# Reshaping a minibinder for a methylene-tetrahydrofolate reductase C-terminal-like domain

The starting design is a 63-residue helical minibinder that lays its first helix across the loops and helices of its target, a methylene-tetrahydrofolate reductase C-terminal-like domain-containing protein.

Target sequence: MIISENKPLEEVLGYLKDFDKLVLVGCNQCAATCKSGGEEEVLKMKETLEGEGKKILGYVMLDPACNLLKSKKDLKALKEETKEADAVLSLACGDGTQTIVKNLKDKPVYPANNTLFIGEVQRVGEYEEACKACGDCELGWTGGICPVTMCAKGLMNGACGGAKNGKCEVNSENDCAWIKIYERLEAIGQLDNLAEIRPPKDYSKQNNPRSLSAKKKKEAAANS

Starting binder: MSLYELYKIKNRVTLLYVVTKYKLEKLAADGSEEYIRLVEELEKLYKIFKQSYQQIYIKLANQ

Computed backbone of the complex, before any changes:
């Protein structure tokens, strides 16, 4: 999921300095799960902003915020409040906030959250980065542990040699990813995967905004 | 042996060295058969690493 956290309140108040009437928008998916923008967090932000003299005209929870057509439909519940509002405050992640912006072209929309990473919720309050969205997963040959994300040096073909007590030399709070990959492959009987050299990772898949079109894929397949 | 094949050996031996070292770090230095076997394996892996690194150096110097 996308892990996000609240911005410092002073930054949010800075955005809202000249605005009185506000609408709040949250997300029932990633932001709710990581406790940065679910309904509980939206209601708490409402109370905080009312204490600062703002008028909260209403709020809506999106499910998810980052679905363009669904959010367009769900935002209609606050159509009149949004029209009256001076600005909208989003407690979605940056992906969802941009979707809200697209649906509210003539209304200022500000973020309440920073987007941090794609990660796992270990438990409430404990989140770990698990993916870099590299576009070409290595998990099939590593036994399910990502060397791109979990090795600080991004090494594709084994350890750097600097691990001590099983910990990474770059950050001793982290396990050495390649020790974990080796142990995993050993446990499932797939150590022979390491006999071959993997090519250098092609990071160009991450450098520009990406799109995926099922229609274009079908058209390309029909024309080949 | 090509540079590509020498780097494959170096990379694999480095990983085995790190894993073997980790196994030793979890054991007491007690003279057990397992402890002694892992110490001997670590020494063997280090020797192979040095030989592979030396062969890479020689090959680069000749290109």

At one end of this helix, binder Tyr4 and Lys8 rest on target Ile197, and Lys8 forms a salt bridge with target Glu196. In the middle, binder Leu15, Leu16, Val18 and Val19 cover a largely hydrophobic patch around target Trp178, Ile179 and Tyr182. At the other end, binder Lys21, Tyr22 and Glu25 meet the target loop from Ala163 to Gly166.

Every structure and every effect on binding here comes from computational prediction, with nothing measured.

## 1. Tyr7 to Arg and Val18 to Thr

What happens when binder Tyr7 becomes Arg and Val18 becomes the more polar Thr?

Result: The variant is a predicted gain and becomes the working design, on which further replacements are made. Position 7 has no lasting target contact before or after. Thr18 keeps the valine's contacts with target Ala159 and Ile179 but gives up Gly161. These contacts do not explain the gain.

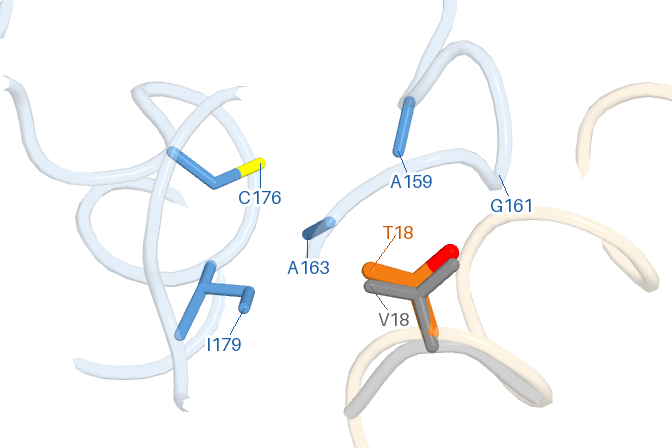
Val18 to Thr near target Ala159, Gly161 and Ile179, with the old side chain gray, the new one orange and target residues blue. In every panel, a dashed line is a polar contact in that particular model; the text counts only contacts that most of the models share.

## 2. Leu15 to Met

How does a longer, unbranched Met compare with binder Leu15?

Result: It outperforms the working design in silico and is kept. Met15 retains the contacts with target Gly158, Trp178 and Tyr182 and adds Ala159, while binder Arg7 settles against target Ile197. Methionine's flexibility probably helps it fit between the loop and the aromatic rings.

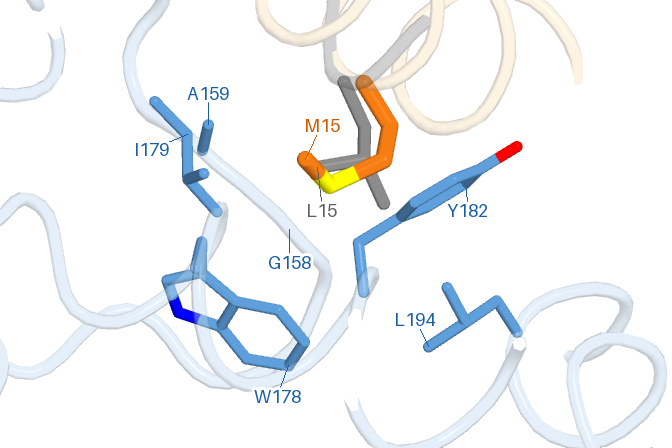
Leu15 to Met among target Gly158, Ala159, Trp178 and Tyr182.

## 3. Val39 to Ala and Leu42 to Val

Does it matter if Val39 shrinks to Ala and Leu42 to Val in the binder's second helix?

Result: The variant is a better predicted binder, and both replacements carry forward. Neither position holds a contact with the target before or after, so any effect is presumably indirect, perhaps through how the binder's helices fit together.

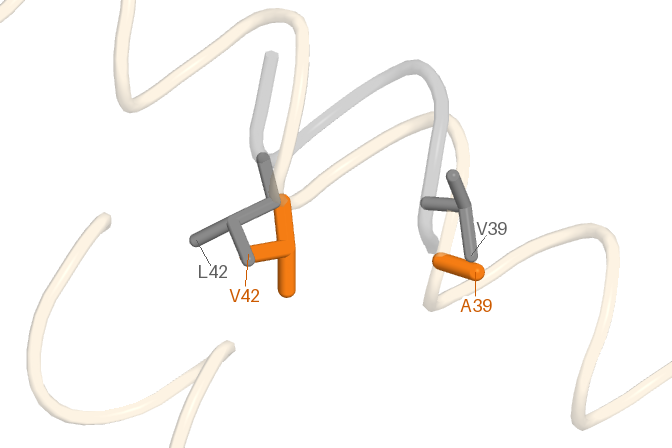
Val39 to Ala and Leu42 to Val, with no target residue near enough to draw.

## 4. Phe49 to Trp

What comes of enlarging binder Phe49 to Trp?

Result: The prediction is essentially unchanged, so the working design stays as it is. Phenylalanine only grazes target Cys160 and Gly161, whereas tryptophan lies against Gly161. That closer contact brings no clear benefit by itself.

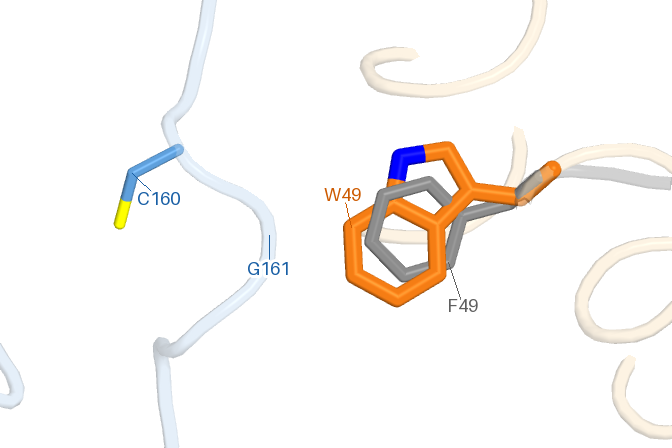
Phe49 to Trp beside target Cys160 and Gly161.

## 5. Leu16 to Val and Val19 to Ile

Suppose binder Leu16 shortens to Val while Val19 lengthens to Ile: what follows?

Result: The variant scores about level with the working design and is set aside. Position 16 loses its faint contact with target Tyr182, while Ile19 reaches target Ile179 as well as Tyr182. The two effects may cancel, or both may be small.

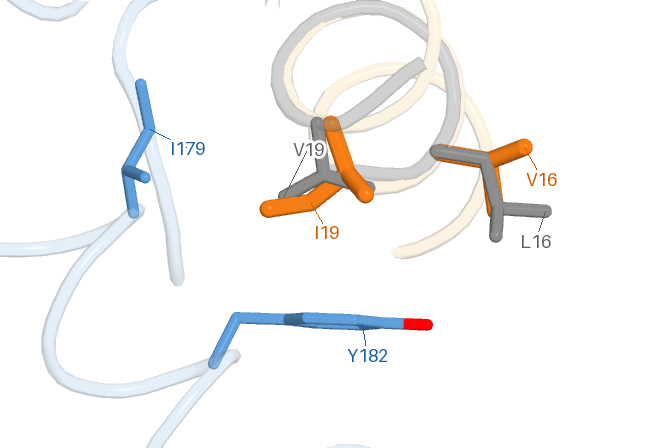
Val19 to Ile and Leu16 to Val near target Ile179 and Tyr182.

## 6. Lys21 to Arg and Phe49 to Leu

How does the binder fare with Arg for Lys21 and Leu for Phe49?

Result: This is a predicted loss, and neither replacement is kept. Arg21 preserves the hydrogen bond to the backbone of target Ala163 and adds one to the backbone of Gly161. Leu49 loses the light touch on target Cys160 and Gly161. Either replacement could be responsible, and an added hydrogen bond evidently does not guarantee a gain.

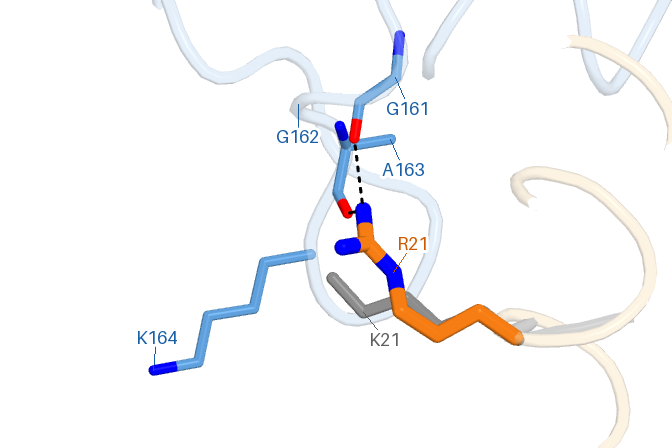
Lys21 to Arg along the target loop from Gly161 to Lys164.

## 7. Val13 to Ser and Phe49 to Trp

What if Phe49 to Trp comes together with Val13 to Ser in the binder?

Result: The pair is expected to enhance affinity and enters the working design. Trp49 again lies on target Gly161, and Ser13, like the valine, has no persistent target contact. Elsewhere, binder Leu16 now rests on target Tyr182, and binder Val19 on target Ile179. Since Trp49 alone is neutral, Ser13 seems to matter, by itself or in combination, perhaps by subtly resettling the first helix.

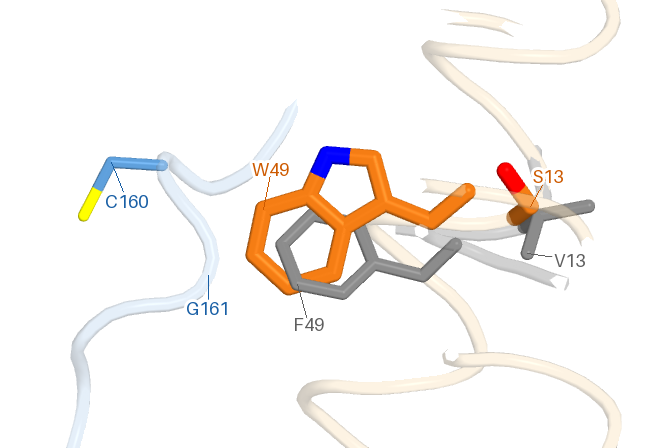
Phe49 to Trp and Val13 to Ser, shown with target Cys160 and Gly161.

## 8. Tyr4 to His and Lys21 to Ile

What is the effect of changing binder Tyr4 to His and Lys21 to Ile?

Result: The variant scores below the working design and is dropped. His4 still sits on target Ile197 but lacks the hydrogen bond that tyrosine makes to Glu196. Isoleucine's side chain cannot donate a hydrogen bond, so the link to target Ala163 goes, and binder Trp49 also leaves target Gly161. Either missing polar contact could contribute.

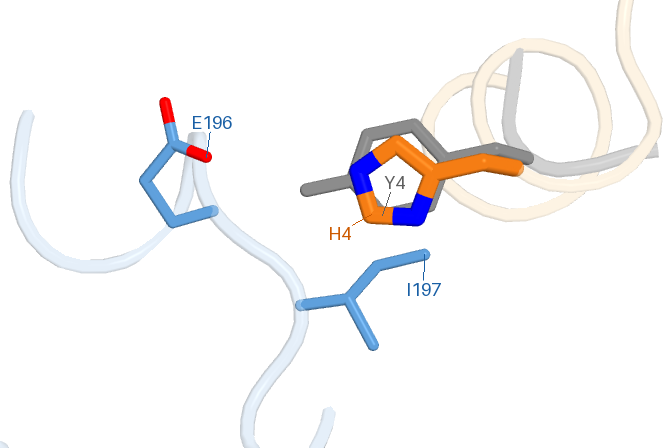
Tyr4 to His beside target Glu196 and Ile197.

## 9. Thr14 to Ile and Tyr22 to Met

Binder Thr14 and Tyr22 both carry hydroxyl groups, so what happens when they become Ile and Met?

Result: There is a large predicted loss, and the working design stands. Ile14 turns a glancing contact with target Gly161 into a fuller one. Met22 keeps target Gly166 and Ile179 but loses Asn165, while binder Val19 parts from target Ile179 and binder Trp49 from target Gly161. Tyrosine's broad ring may suit this loop better, though Ile14 could share the blame.

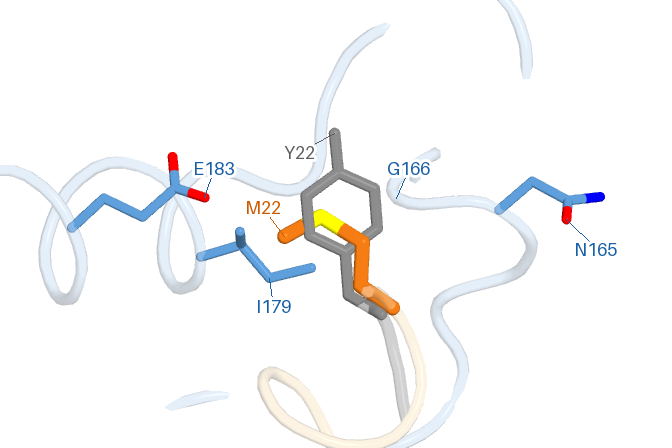
Tyr22 to Met near target Asn165, Gly166 and Ile179.

## 10. Lys21 to Arg and Glu25 to Ala

How does binder Lys21 to Arg do alongside Glu25 to Ala?

Result: The variant is a far poorer predicted binder and is discarded. Arg21 again bonds to the backbone of target Gly161 and Ala163. Ala25 loses glutamate's hydrogen bond to the backbone of target Asn165 and hardly reaches that residue, and binder Trp49 comes off target Gly161. The drop exceeds that of variant 6, which also has Arg21, pointing to Glu25 without isolating it.

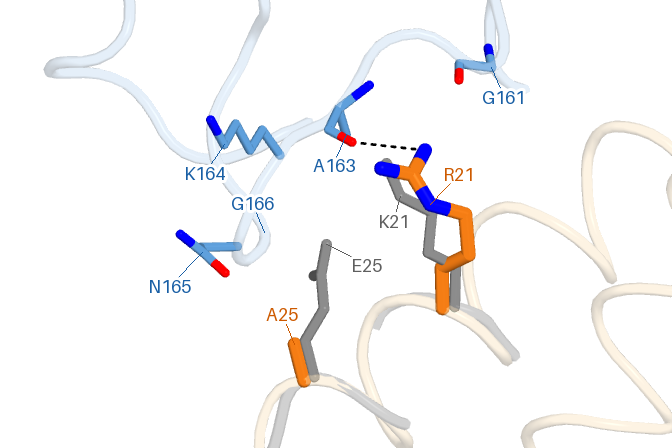
Lys21 to Arg and Glu25 to Ala with target Gly161, Ala163 and Asn165.

## 11. Met15 to Phe

Binder Met15 lies against aromatic target residues, so how does an aromatic Phe do in its place?

Result: It underperforms in silico by a wide margin, and Met15 stays. Phe15 keeps target Gly158, Trp178 and Tyr182 but trades Ala159 for Leu194. Binder Arg12 gains a hydrogen bond to the backbone of target Leu194, and binder Lys23 a salt bridge with target Glu186. However, binder Tyr4, Arg7 and Lys8 lose contacts at target Glu196 and Ile197, suggesting that the rigid ring nudges the helix out of its seat.

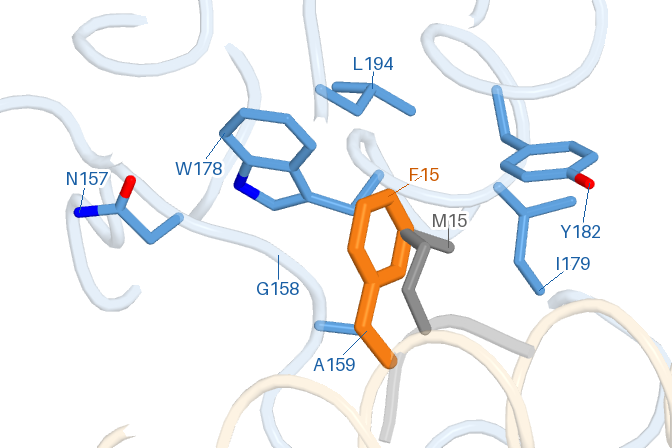
Met15 to Phe among target Ala159, Trp178, Tyr182 and Leu194.

## 12. Thr14 to Gln and Val19 to Gln

What does polar Gln do in place of both binder Thr14 and Val19?

Result: The pair is expected to reduce affinity and is not adopted. The binder docks differently, and position 14, formerly skimming target Ala159 to Gly161, now hydrogen-bonds to target Asn157 and the backbone of Leu194 and Glu196. Position 19 loses target Ile179 and Tyr182. A polar amide probably suits that hydrophobic patch poorly, although either replacement could drive the move.

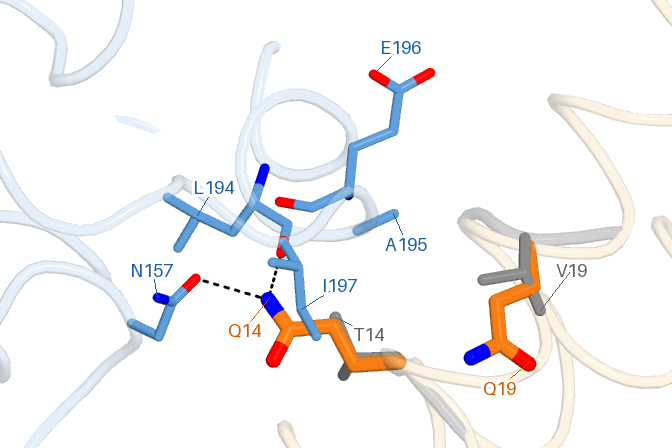
Thr14 to Gln and Val19 to Gln, with the old binder overlaid on the new pose, near target Asn157, Leu194 and Glu196.

## 13. Lys21 to Trp

What changes when binder Lys21 alone becomes a bulky Trp?

Result: The variant is a poorer predicted binder, so Lys21 remains. Tryptophan merely brushes target Ala163, where lysine bonds to the backbone, and binder Trp49 loses target Gly161. A slender, flexible hydrogen-bond donor appears to reach this loop more readily than a large ring.

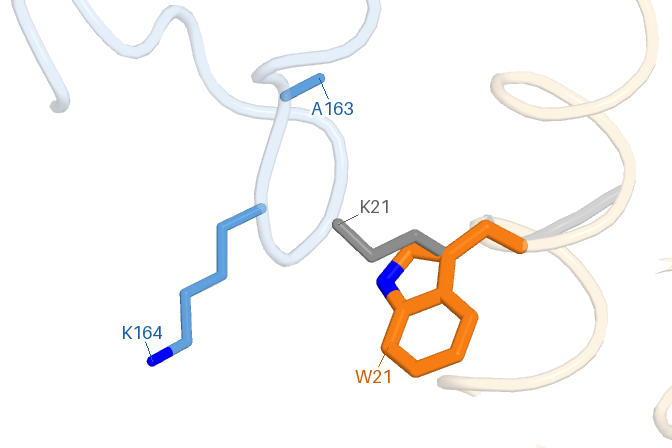
Lys21 to Trp beside target Ala163 and Lys164.

## 14. Asn11 to Asp and Glu25 to Lys

How does the binder respond to two changes of charge, Asn11 to Asp and Glu25 to Lys?

Result: It scores far below the working design, and both are rejected. The binder takes a different position, with Lys25 losing both the hydrogen bond and the packing at target Asn165. Position 11 stays marginal, still brushing target Asn157 but no longer Ile197. This fits an anchoring role for Glu25, though Asp11 may contribute.

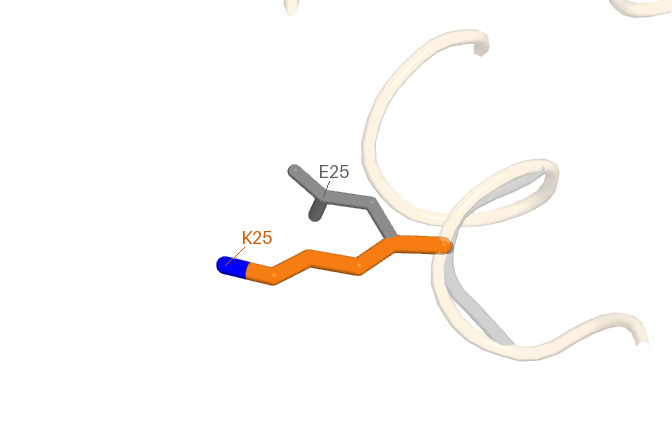
Glu25 to Lys, with the old binder overlaid on the new pose and no target residue near enough to draw.

## 15. Arg7 to Gln and Val19 to Phe

What follows from turning binder Arg7 into Gln and Val19 into Phe?

Result: The outcome is a predicted loss, leaving the working design unchanged. Gln7 has only a faint hold on target Ile197, where arginine rests. Phe19 adds target Glu183 to Ile179 and Tyr182, and binder Asn11 and Thr14 gain loop contacts, but binder Leu16 loses target Tyr182 and binder Tyr22 loses target Asn165. The ring may crowd its neighbours, an effect that cannot be separated from that of Gln7.

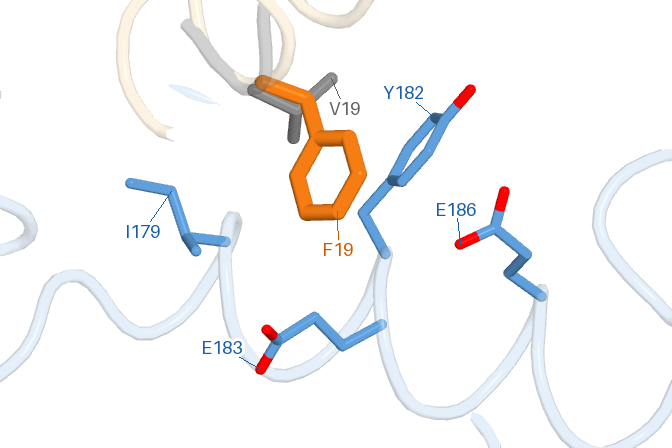
Val19 to Phe near target Ile179, Tyr182 and Glu183.

## 16. Met15 to Leu

With the other accepted replacements in place, what if binder Met15 returns to Leu?

Result: The reversal underperforms in silico, and Met15 is retained. Leucine holds target Trp178 and Tyr182 but misses Gly158 and Ala159. Binder Asn11 gains target Asn157, while binder Arg7 and Trp49 lose their contacts. As in variant 2, methionine's reach toward the loop seems to count.

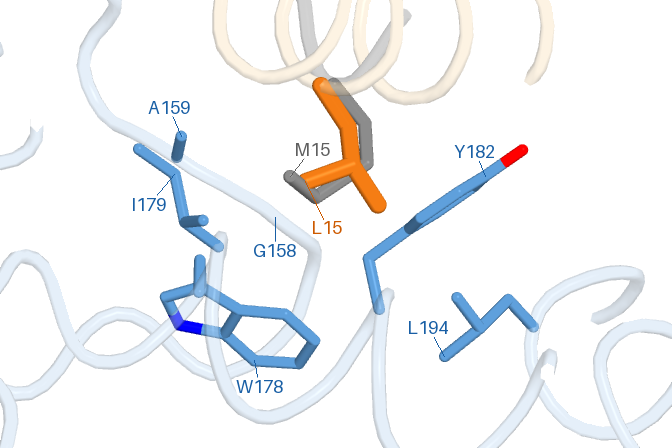
Met15 to Leu among target Gly158, Ala159, Trp178 and Tyr182.

## 17. Met15 to Phe and Glu25 to Asp

How does binder Met15 to Phe combine with shortening Glu25 to Asp?

Result: The combination is expected to reduce affinity sharply and is not kept. Phe15 again exchanges target Ala159 for Leu194, with the same new contacts from binder Arg12 and Lys23, while binder Tyr4 and Arg7 let go of the target. Asp25 keeps the negative charge but loses target Asn165, possibly for lack of reach. Phe15 alone already gives a large predicted loss, so the cost of Asp25 is unclear.

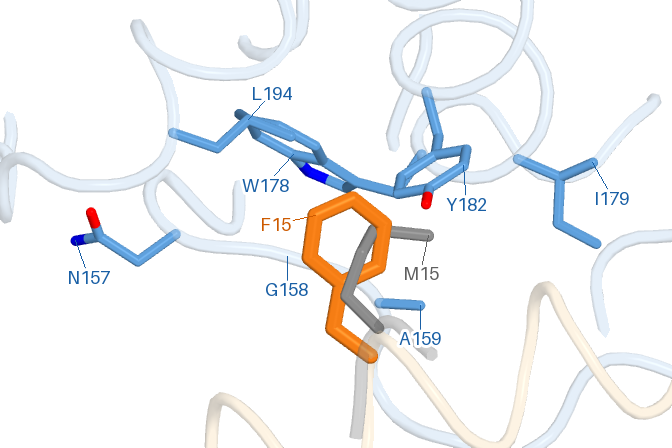
Met15 to Phe with target Gly158, Trp178, Tyr182 and Leu194.

## What this target wants from a binder

The best design is variant 7, which has a confidently modelled interface and is a far better predicted binder than the start. It carries Tyr7 to Arg, Val13 to Ser, Leu15 to Met, Val18 to Thr, Val39 to Ala, Leu42 to Val and Phe49 to Trp.

Final binder: MSLYELRKIKNRSTMLYTVTKYKLEKLAADGSEEYIRLAEEVEKLYKIWKQSYQQIYIKLANQ

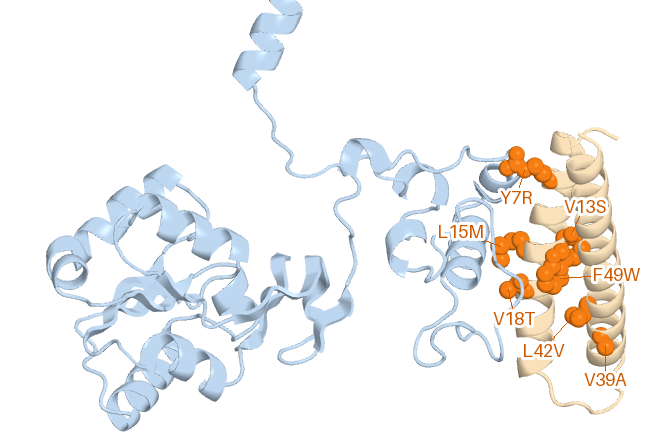
The whole final complex, with the target pale blue, the binder pale orange and side chains that differ from the start as orange spheres.

The predictions favor a helix with a hydrophobic middle and polar anchors at both ends. The clearest preference is at binder position 15, where flexible Met spans target Gly158, Ala159, Trp178 and Tyr182 and scores above both Leu and Phe. Around it, the modest side chains of binder Leu16, Thr18 and Val19 cover target Ala159, Ile179 and Tyr182, and Val16 with Ile19 is tolerated.

At the target loop, the predictions favor binder Lys21 and Glu25 for hydrogen bonds to the backbone of target Ala163 and Asn165, with binder Tyr22 lying alongside and Trp49 over target Gly161. At the opposite end, they favor binder Tyr4, Arg7 and Lys8 against target Ile197, with Tyr4 and Lys8 also giving target Glu196 polar partners. Apart from Lys21, these preferences rest mostly on paired replacements or modelled contacts alone. Smaller side chains at binder positions 13, 39 and 42, off the interface, also accompany predicted gains.

The predictions argue against Phe at binder position 15 and Trp at 21 and, less certainly, against a polar or aromatic residue at 19 or giving up Tyr4, Tyr22 or Glu25. New hydrogen bonds bring no predicted gain here when established contacts are lost along the way.